Engineer: The target is the sulfur relay protein TusB/DsrH from Acinetobacter.

Target sequence: MSNHTLYLIQSNYAATAQILEQLAQIYTPVDQIILMGEAVLQLEHSFLQNLPQIYMLENDAELLTQPLPDQVKLVNFADFADLCLGFNRCISMK

Starting binder: MRKYTRKEIVKLAKVVIAFATGEEEGIEEEAEELAEEIEELQEEGVDFHYIFKSLFRNAYNYLNN

Here is the predicted structure of the unmutated complex.
Amino acid sequence: MSNHTLYLIQSNYAATAQILEQLAQIYTPVDQIILMGEAVLQLEHSFLQNLPQIYMLENDAELLTQPLPDQVKLVNFADFADLCLGFNRCISMK
Amino acid sequence: MRKYTRKEIVKLAKVVIAFATGEEEGIEEEAEELAEEIEELQEEGVDFHYIFKSLFRNAYNYLNN
């Protein structure tokens, strides 16, 4: 029985930094994170750099000019819907 | 191509509603109403992933712009 939480992060650039700091206090290794929108621009945040895996919406990865690190797994909206179904709960971090 | 069950659609509707409103509890009735609309579109041949993408993107635009 899985207690995985999927955290949805789709905040603007500045708000995302604060959200990641809050998330660092509650995140557990069985949880997953998906970055979308401008939140993808915070990929270099230290919290994210320490995670073994991060999901990112494929269309939003186009905002980045640098190669994606190996920990980033790109998903399209079909994959995103199925990803959400695989978690006990999904929480939007605002 | 994939058809989603009512149960799956309700779960995903809750994700959209919680994302749009910030309310994660007490939204079962709203989720059932949204899921009914999504089911009707799916029966009409609209791709579920297009429906879900549109709903989520619209919620994002209202909250951030």

Analyst: All structures and binding effects here are predicted, not measured, and may be mistaken.

Engineer: The first trial is F56W, in the binder's third helix, where the phenylalanine rests against target L8, M36 and F80. What happens?

Analyst: The modelled interaction gets much stronger, and this becomes the baseline. Tryptophan keeps those contacts, reaches target F77 and hydrogen-bonds to Q10. Its larger ring probably covers this hydrophobic patch better while offering an NH to the polar edge.

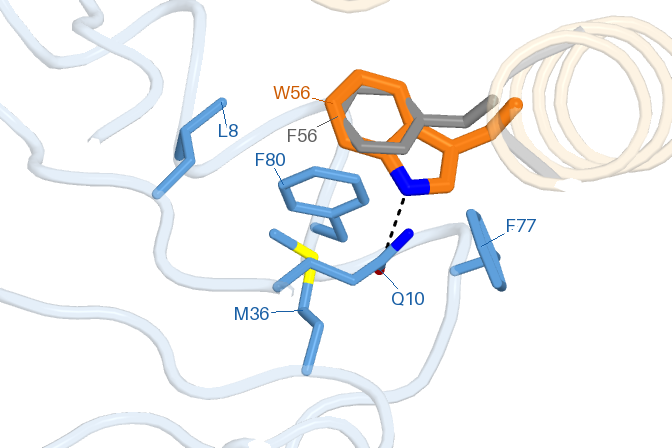
F56W near target L8, Q10, M36, F77 and F80, with the old side chain gray, the new one orange and target residues blue. Here and below, any dashes link polar atoms that lie close in one sampled model; the text counts only contacts that most of the models share.

Engineer: In the binder's first helix, V15 touches target C90. What about V15E?

Analyst: It is predicted to weaken binding, so valine stays. Glutamate still meets C90 but finds no salt bridge, so it may be shielding a charge from water without compensation.

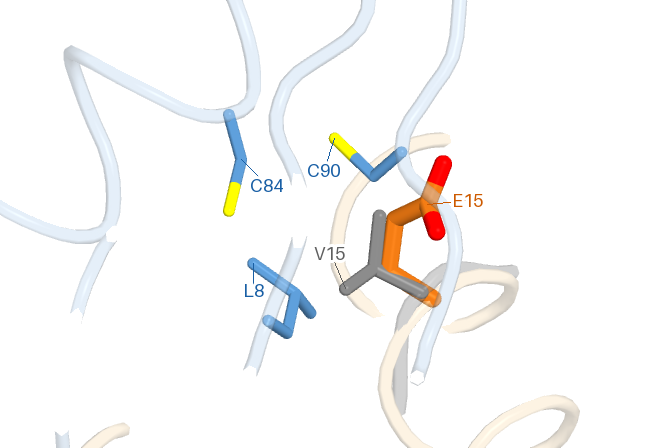
V15E with target L8, C84 and C90.

Engineer: W56S replaces the tryptophan that spans the hydrophobic patch and bonds to target Q10. How does it fare?

Analyst: Predicted binding weakens sharply. Serine makes no lasting target contact and is presumably too short to reach. Binder F19 picks up target L8 and M36, apparently without making up the loss.

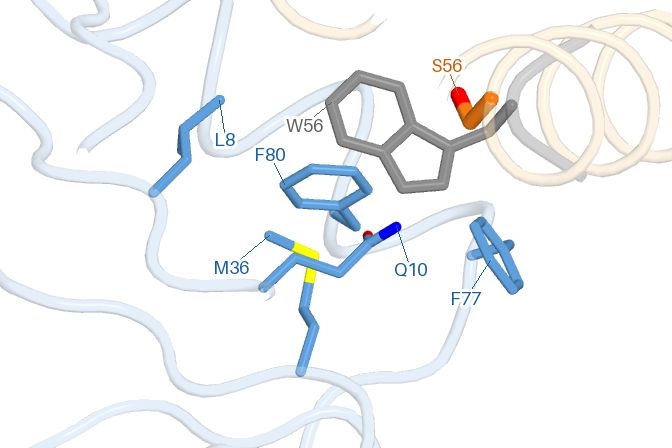
W56S with target L8, Q10, M36, F77 and F80.

Engineer: Binder F48, in the third helix, only grazes target A81. What does F48R do?

Analyst: It is predicted to strengthen binding and joins the baseline. Arginine forms a salt bridge with target D82, lies against A78 and hydrogen-bonds to its backbone. A long, positive side chain seems to suit this acidic spot better than an underused ring.

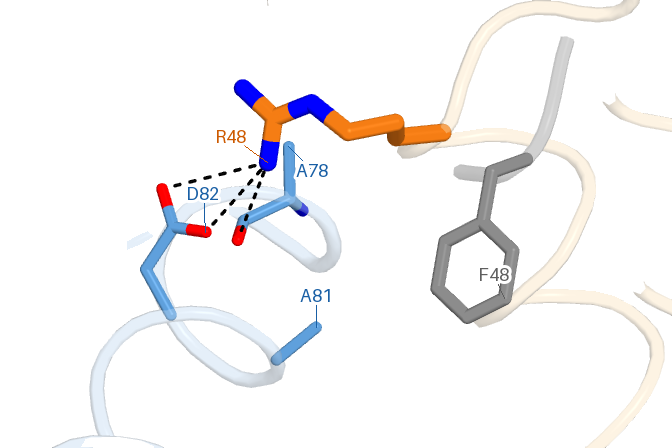
F48R beside target A78, A81 and D82.

Engineer: And K53Y, in the same helix, where lysine lies against target F77?

Analyst: The modelled interaction gets far weaker. Tyrosine still touches F77, while binder Y4 loses target A81 and binder K11 gains a bond to the target's C84 backbone. These contacts don't explain so large a drop.

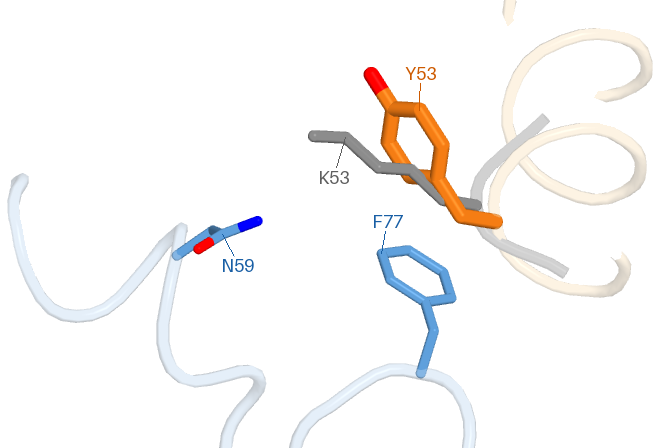
K53Y with target N59 and F77.

Engineer: Y4, in a binder loop, contacts target A81 and L85 and hydrogen-bonds to D82. What follows from Y4N?

Analyst: That change is predicted to diminish binding greatly. Asparagine only brushes D82 and L85, and binder W56 loses target Q10 and M36. Being polar is probably not enough without tyrosine's reach.

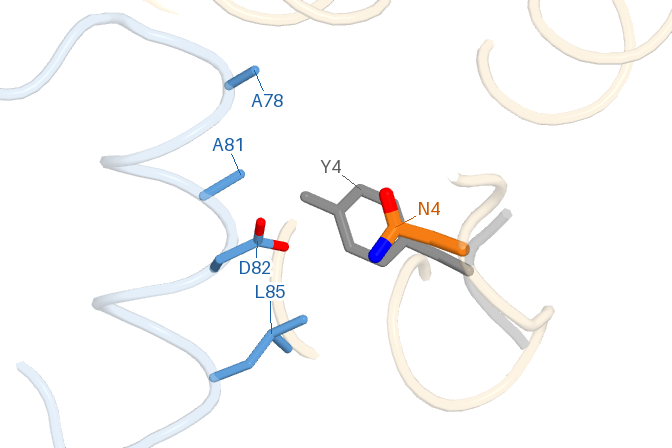
Y4N with target A78, A81, D82 and L85.

Engineer: L12Y changes a first-helix leucine that sits against target A81 and L85. What is the result?

Analyst: Binding is predicted to weaken substantially. Tyrosine keeps A81 but trades L85 for target C84, and binder H49 and W56 each lose a hydrogen bond. The bulkier ring may disturb the fit of the third helix.

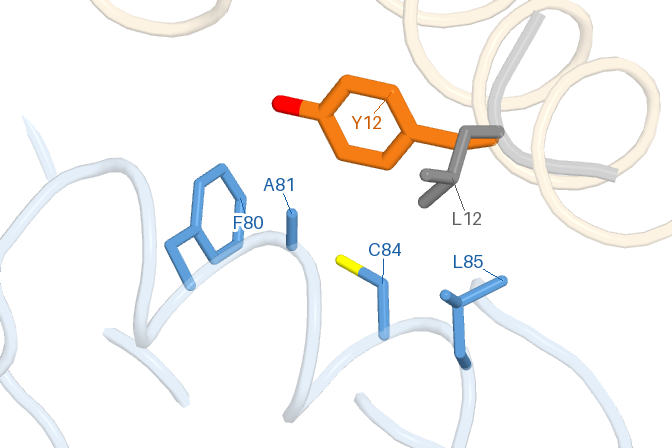
L12Y among target F80, A81, C84 and L85.

Engineer: Back at binder Y4, with its contacts to target A81, D82 and L85, how does Y4V do?

Analyst: The modelled interaction becomes much weaker. Valine scarcely reaches L85, and binder R48 and H49 lose their bonds to the target backbone. Taken with asparagine, this suggests the site needs tyrosine's combination of length, ring and hydroxyl.

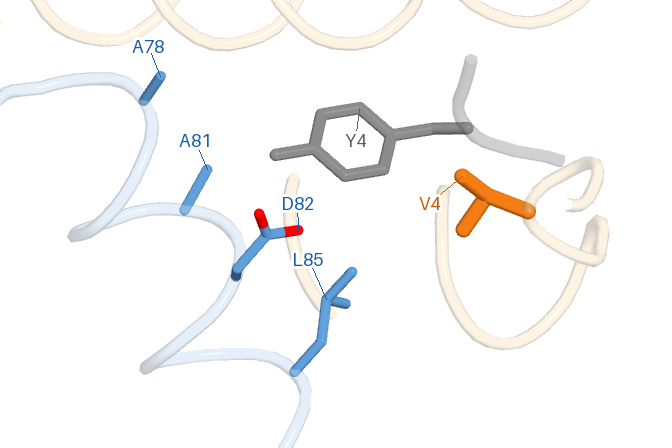
Y4V with target A78, A81, D82 and L85.

Engineer: F19, in the binder's first helix, touches target Q10, and its backbone hydrogen-bonds to target K94. What about F19L?

Analyst: It is predicted to weaken binding severely. Leucine contacts target L8, Q10 and F80, but the K94 bond disappears, as do bonds from binder K11 and R48 to the target backbone. The new packing may come at the expense of the wider fit.

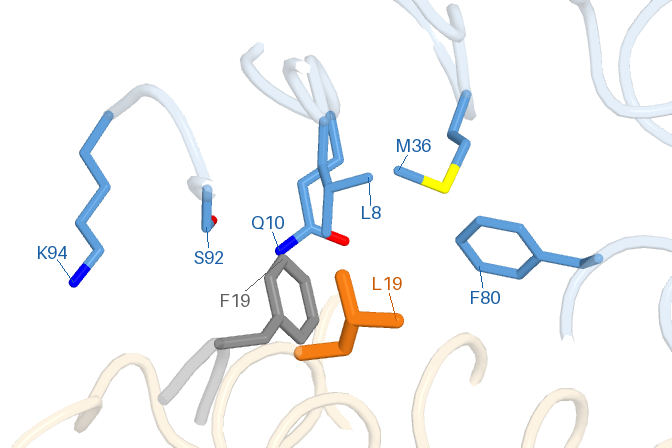
F19L with target L8, Q10, M36, F80, S92 and K94.

Engineer: F52R replaces a third-helix ring that rests on target A81. What does that give?

Analyst: A far weaker modelled interaction. The variant can't be placed reliably on the target, so its contacts are unknown. A charge is plausibly a poor match for this nonpolar surface.

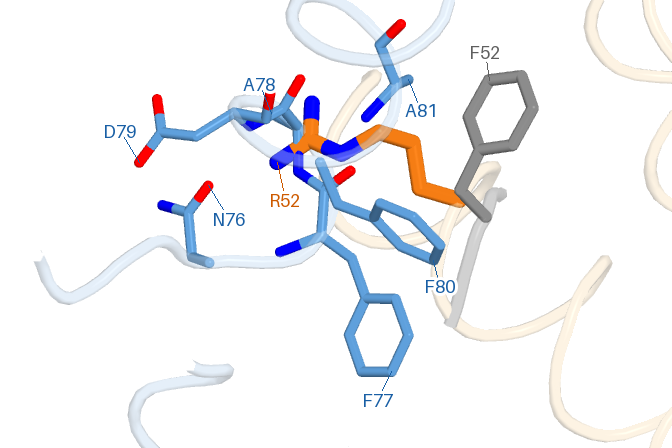
F52R overlaid on the earlier design's pose, with target residues N76 through A81.

Engineer: Binder R48 pairs with target D82 and bonds to the A78 backbone. How does R48S compare?

Analyst: This change is predicted to diminish binding, so arginine remains. Serine has no stable contact with the target, which supports the idea that arginine's reach and charge matter here.

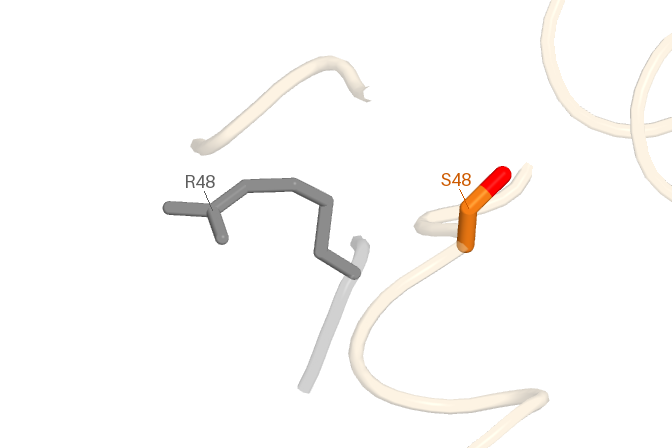
R48S, with the old binder overlaid on the new pose.

Engineer: Next door, binder H49 touches target F77 and hydrogen-bonds to its backbone. What happens with H49N?

Analyst: The modelled interaction gets stronger, and the change is carried forward. Asparagine bonds to the backbones of both target F77 and A78 and rests against N76. Its compact amide likely fits this stretch better, even though binder Y4 and F19 each give up a contact.

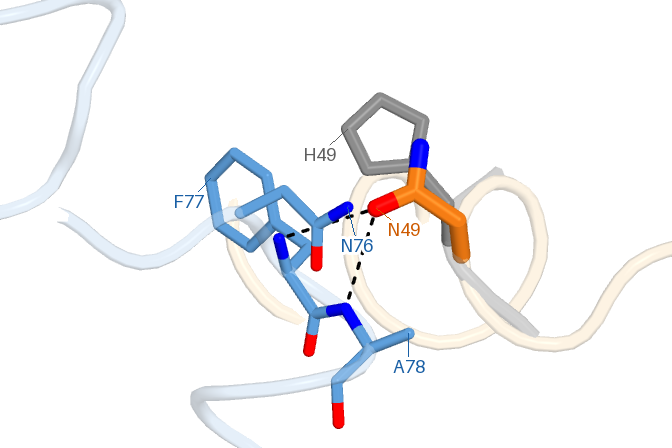
H49N beside target N76, F77 and A78.

Engineer: On this baseline, binder L12 still contacts target A81 and L85. What does L12Y do now?

Analyst: Again it is predicted to weaken binding greatly. Tyrosine makes the same trade of L85 for target C84, binder W56 loses its bond to target Q10, and binder F52 loses target F80. The repeat suggests the ring fits poorly on either baseline.

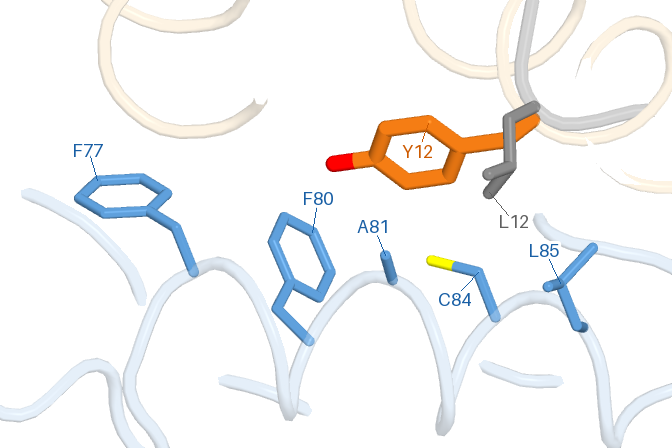
L12Y with target F77, F80, A81, C84 and L85.

Engineer: Binder F19 now has just its backbone bond to target K94. And F19D?

Analyst: Predicted binding diminishes. Aspartate keeps that bond, adds a salt bridge to K94 and hydrogen-bonds to target S92. However, binder F52 loses target F80 and binder Y60 loses target Q10. The polar gains may not repay the lost packing and the cost of stripping water from a charge.

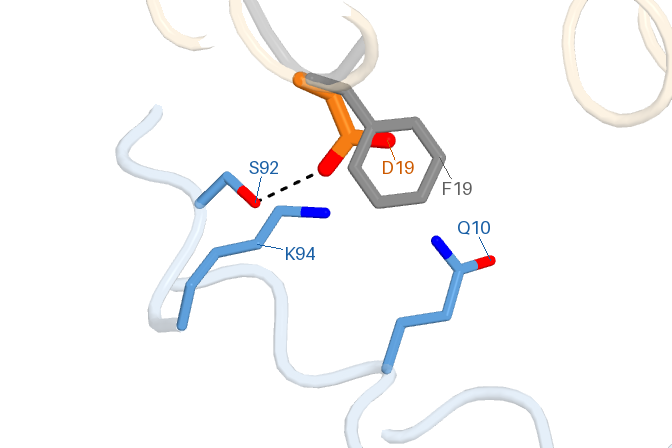
F19D near target Q10, S92 and K94.

Engineer: G22, in a binder loop, has no consistent target contact. What comes of G22W?

Analyst: The modelled interaction weakens. Tryptophan reaches target K94, but binder K11 and W56 each lose a hydrogen bond, and binder F52 loses target F80. Replacing a flexible glycine may strain the loop and shift the interface.

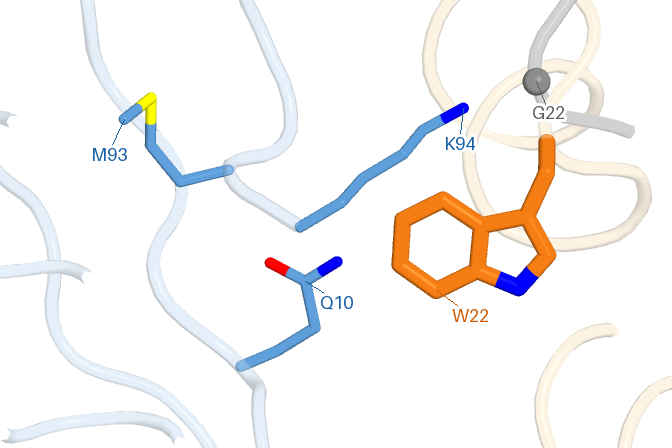
G22W with target Q10, M93 and K94.

Engineer: Binder W56 currently covers target M36, F77 and F80 and bonds to Q10. How about W56L?

Analyst: It is predicted to weaken binding. Leucine holds on to F77 and F80 but loses M36 and the Q10 bond. Tryptophan outdoes phenylalanine, serine and leucine here, probably because it alone combines a broad surface with a hydrogen-bond donor.

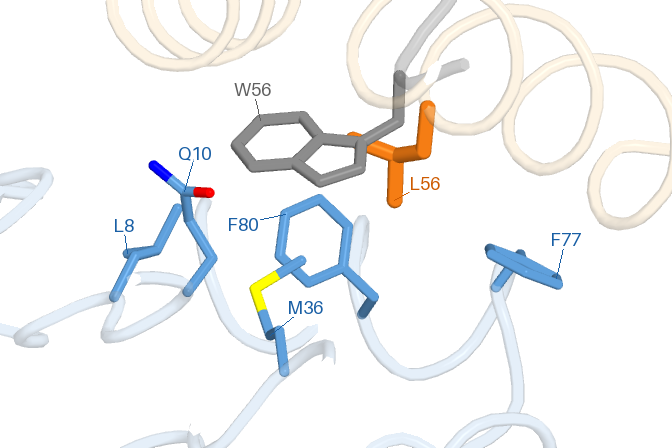
W56L with target L8, Q10, M36, F77 and F80.

Engineer: Which design comes out best overall?

Analyst: The one carrying F56W, F48R and H49N, which is predicted to bind far more strongly than the start, with a confidently modelled interface.

Final binder: MRKYTRKEIVKLAKVVIAFATGEEEGIEEEAEELAEEIEELQEEGVDRNYIFKSLWRNAYNYLNN

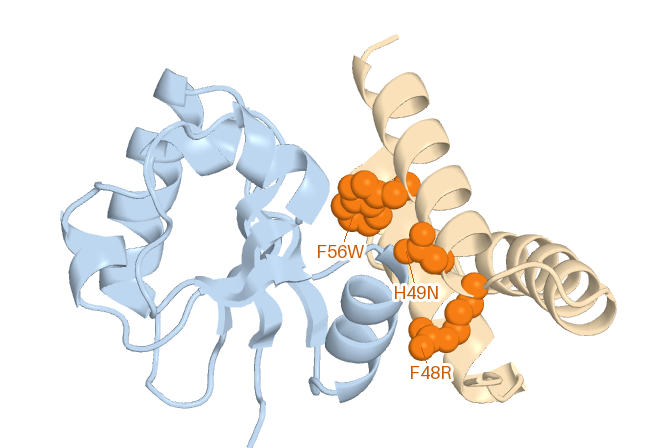
The final complex, with the target pale blue, the binder pale orange and side chains that differ from the start as orange spheres.

Engineer: What does this target want from a binder?

Analyst: The predictions favor a hydrophobic center with well-placed polar groups around it. On the binder's third helix, that means tryptophan at 56 over target M36, F77 and F80, bonding to Q10, with phenylalanine at 52 and lysine at 53 alongside. Position 48 prefers a long, positive side chain for target D82, and 49 a compact amide for the target backbone at F77 and A78.

Toward the binder's N-terminus, they favor tyrosine at 4 to reach target D82 and L85, modest nonpolar side chains at 12 and 15, phenylalanine at 19 and glycine at 22. Binder E8 and K11 also contact target L85, though no trial tests them.

They argue against shrinking binder positions 4, 48 or 56, adding charge at 15, 19 or 52, and putting large rings at 12, 22 or 53. A new contact is not enough by itself: at 19 and 22, local gains come with losses elsewhere and weaker predicted binding.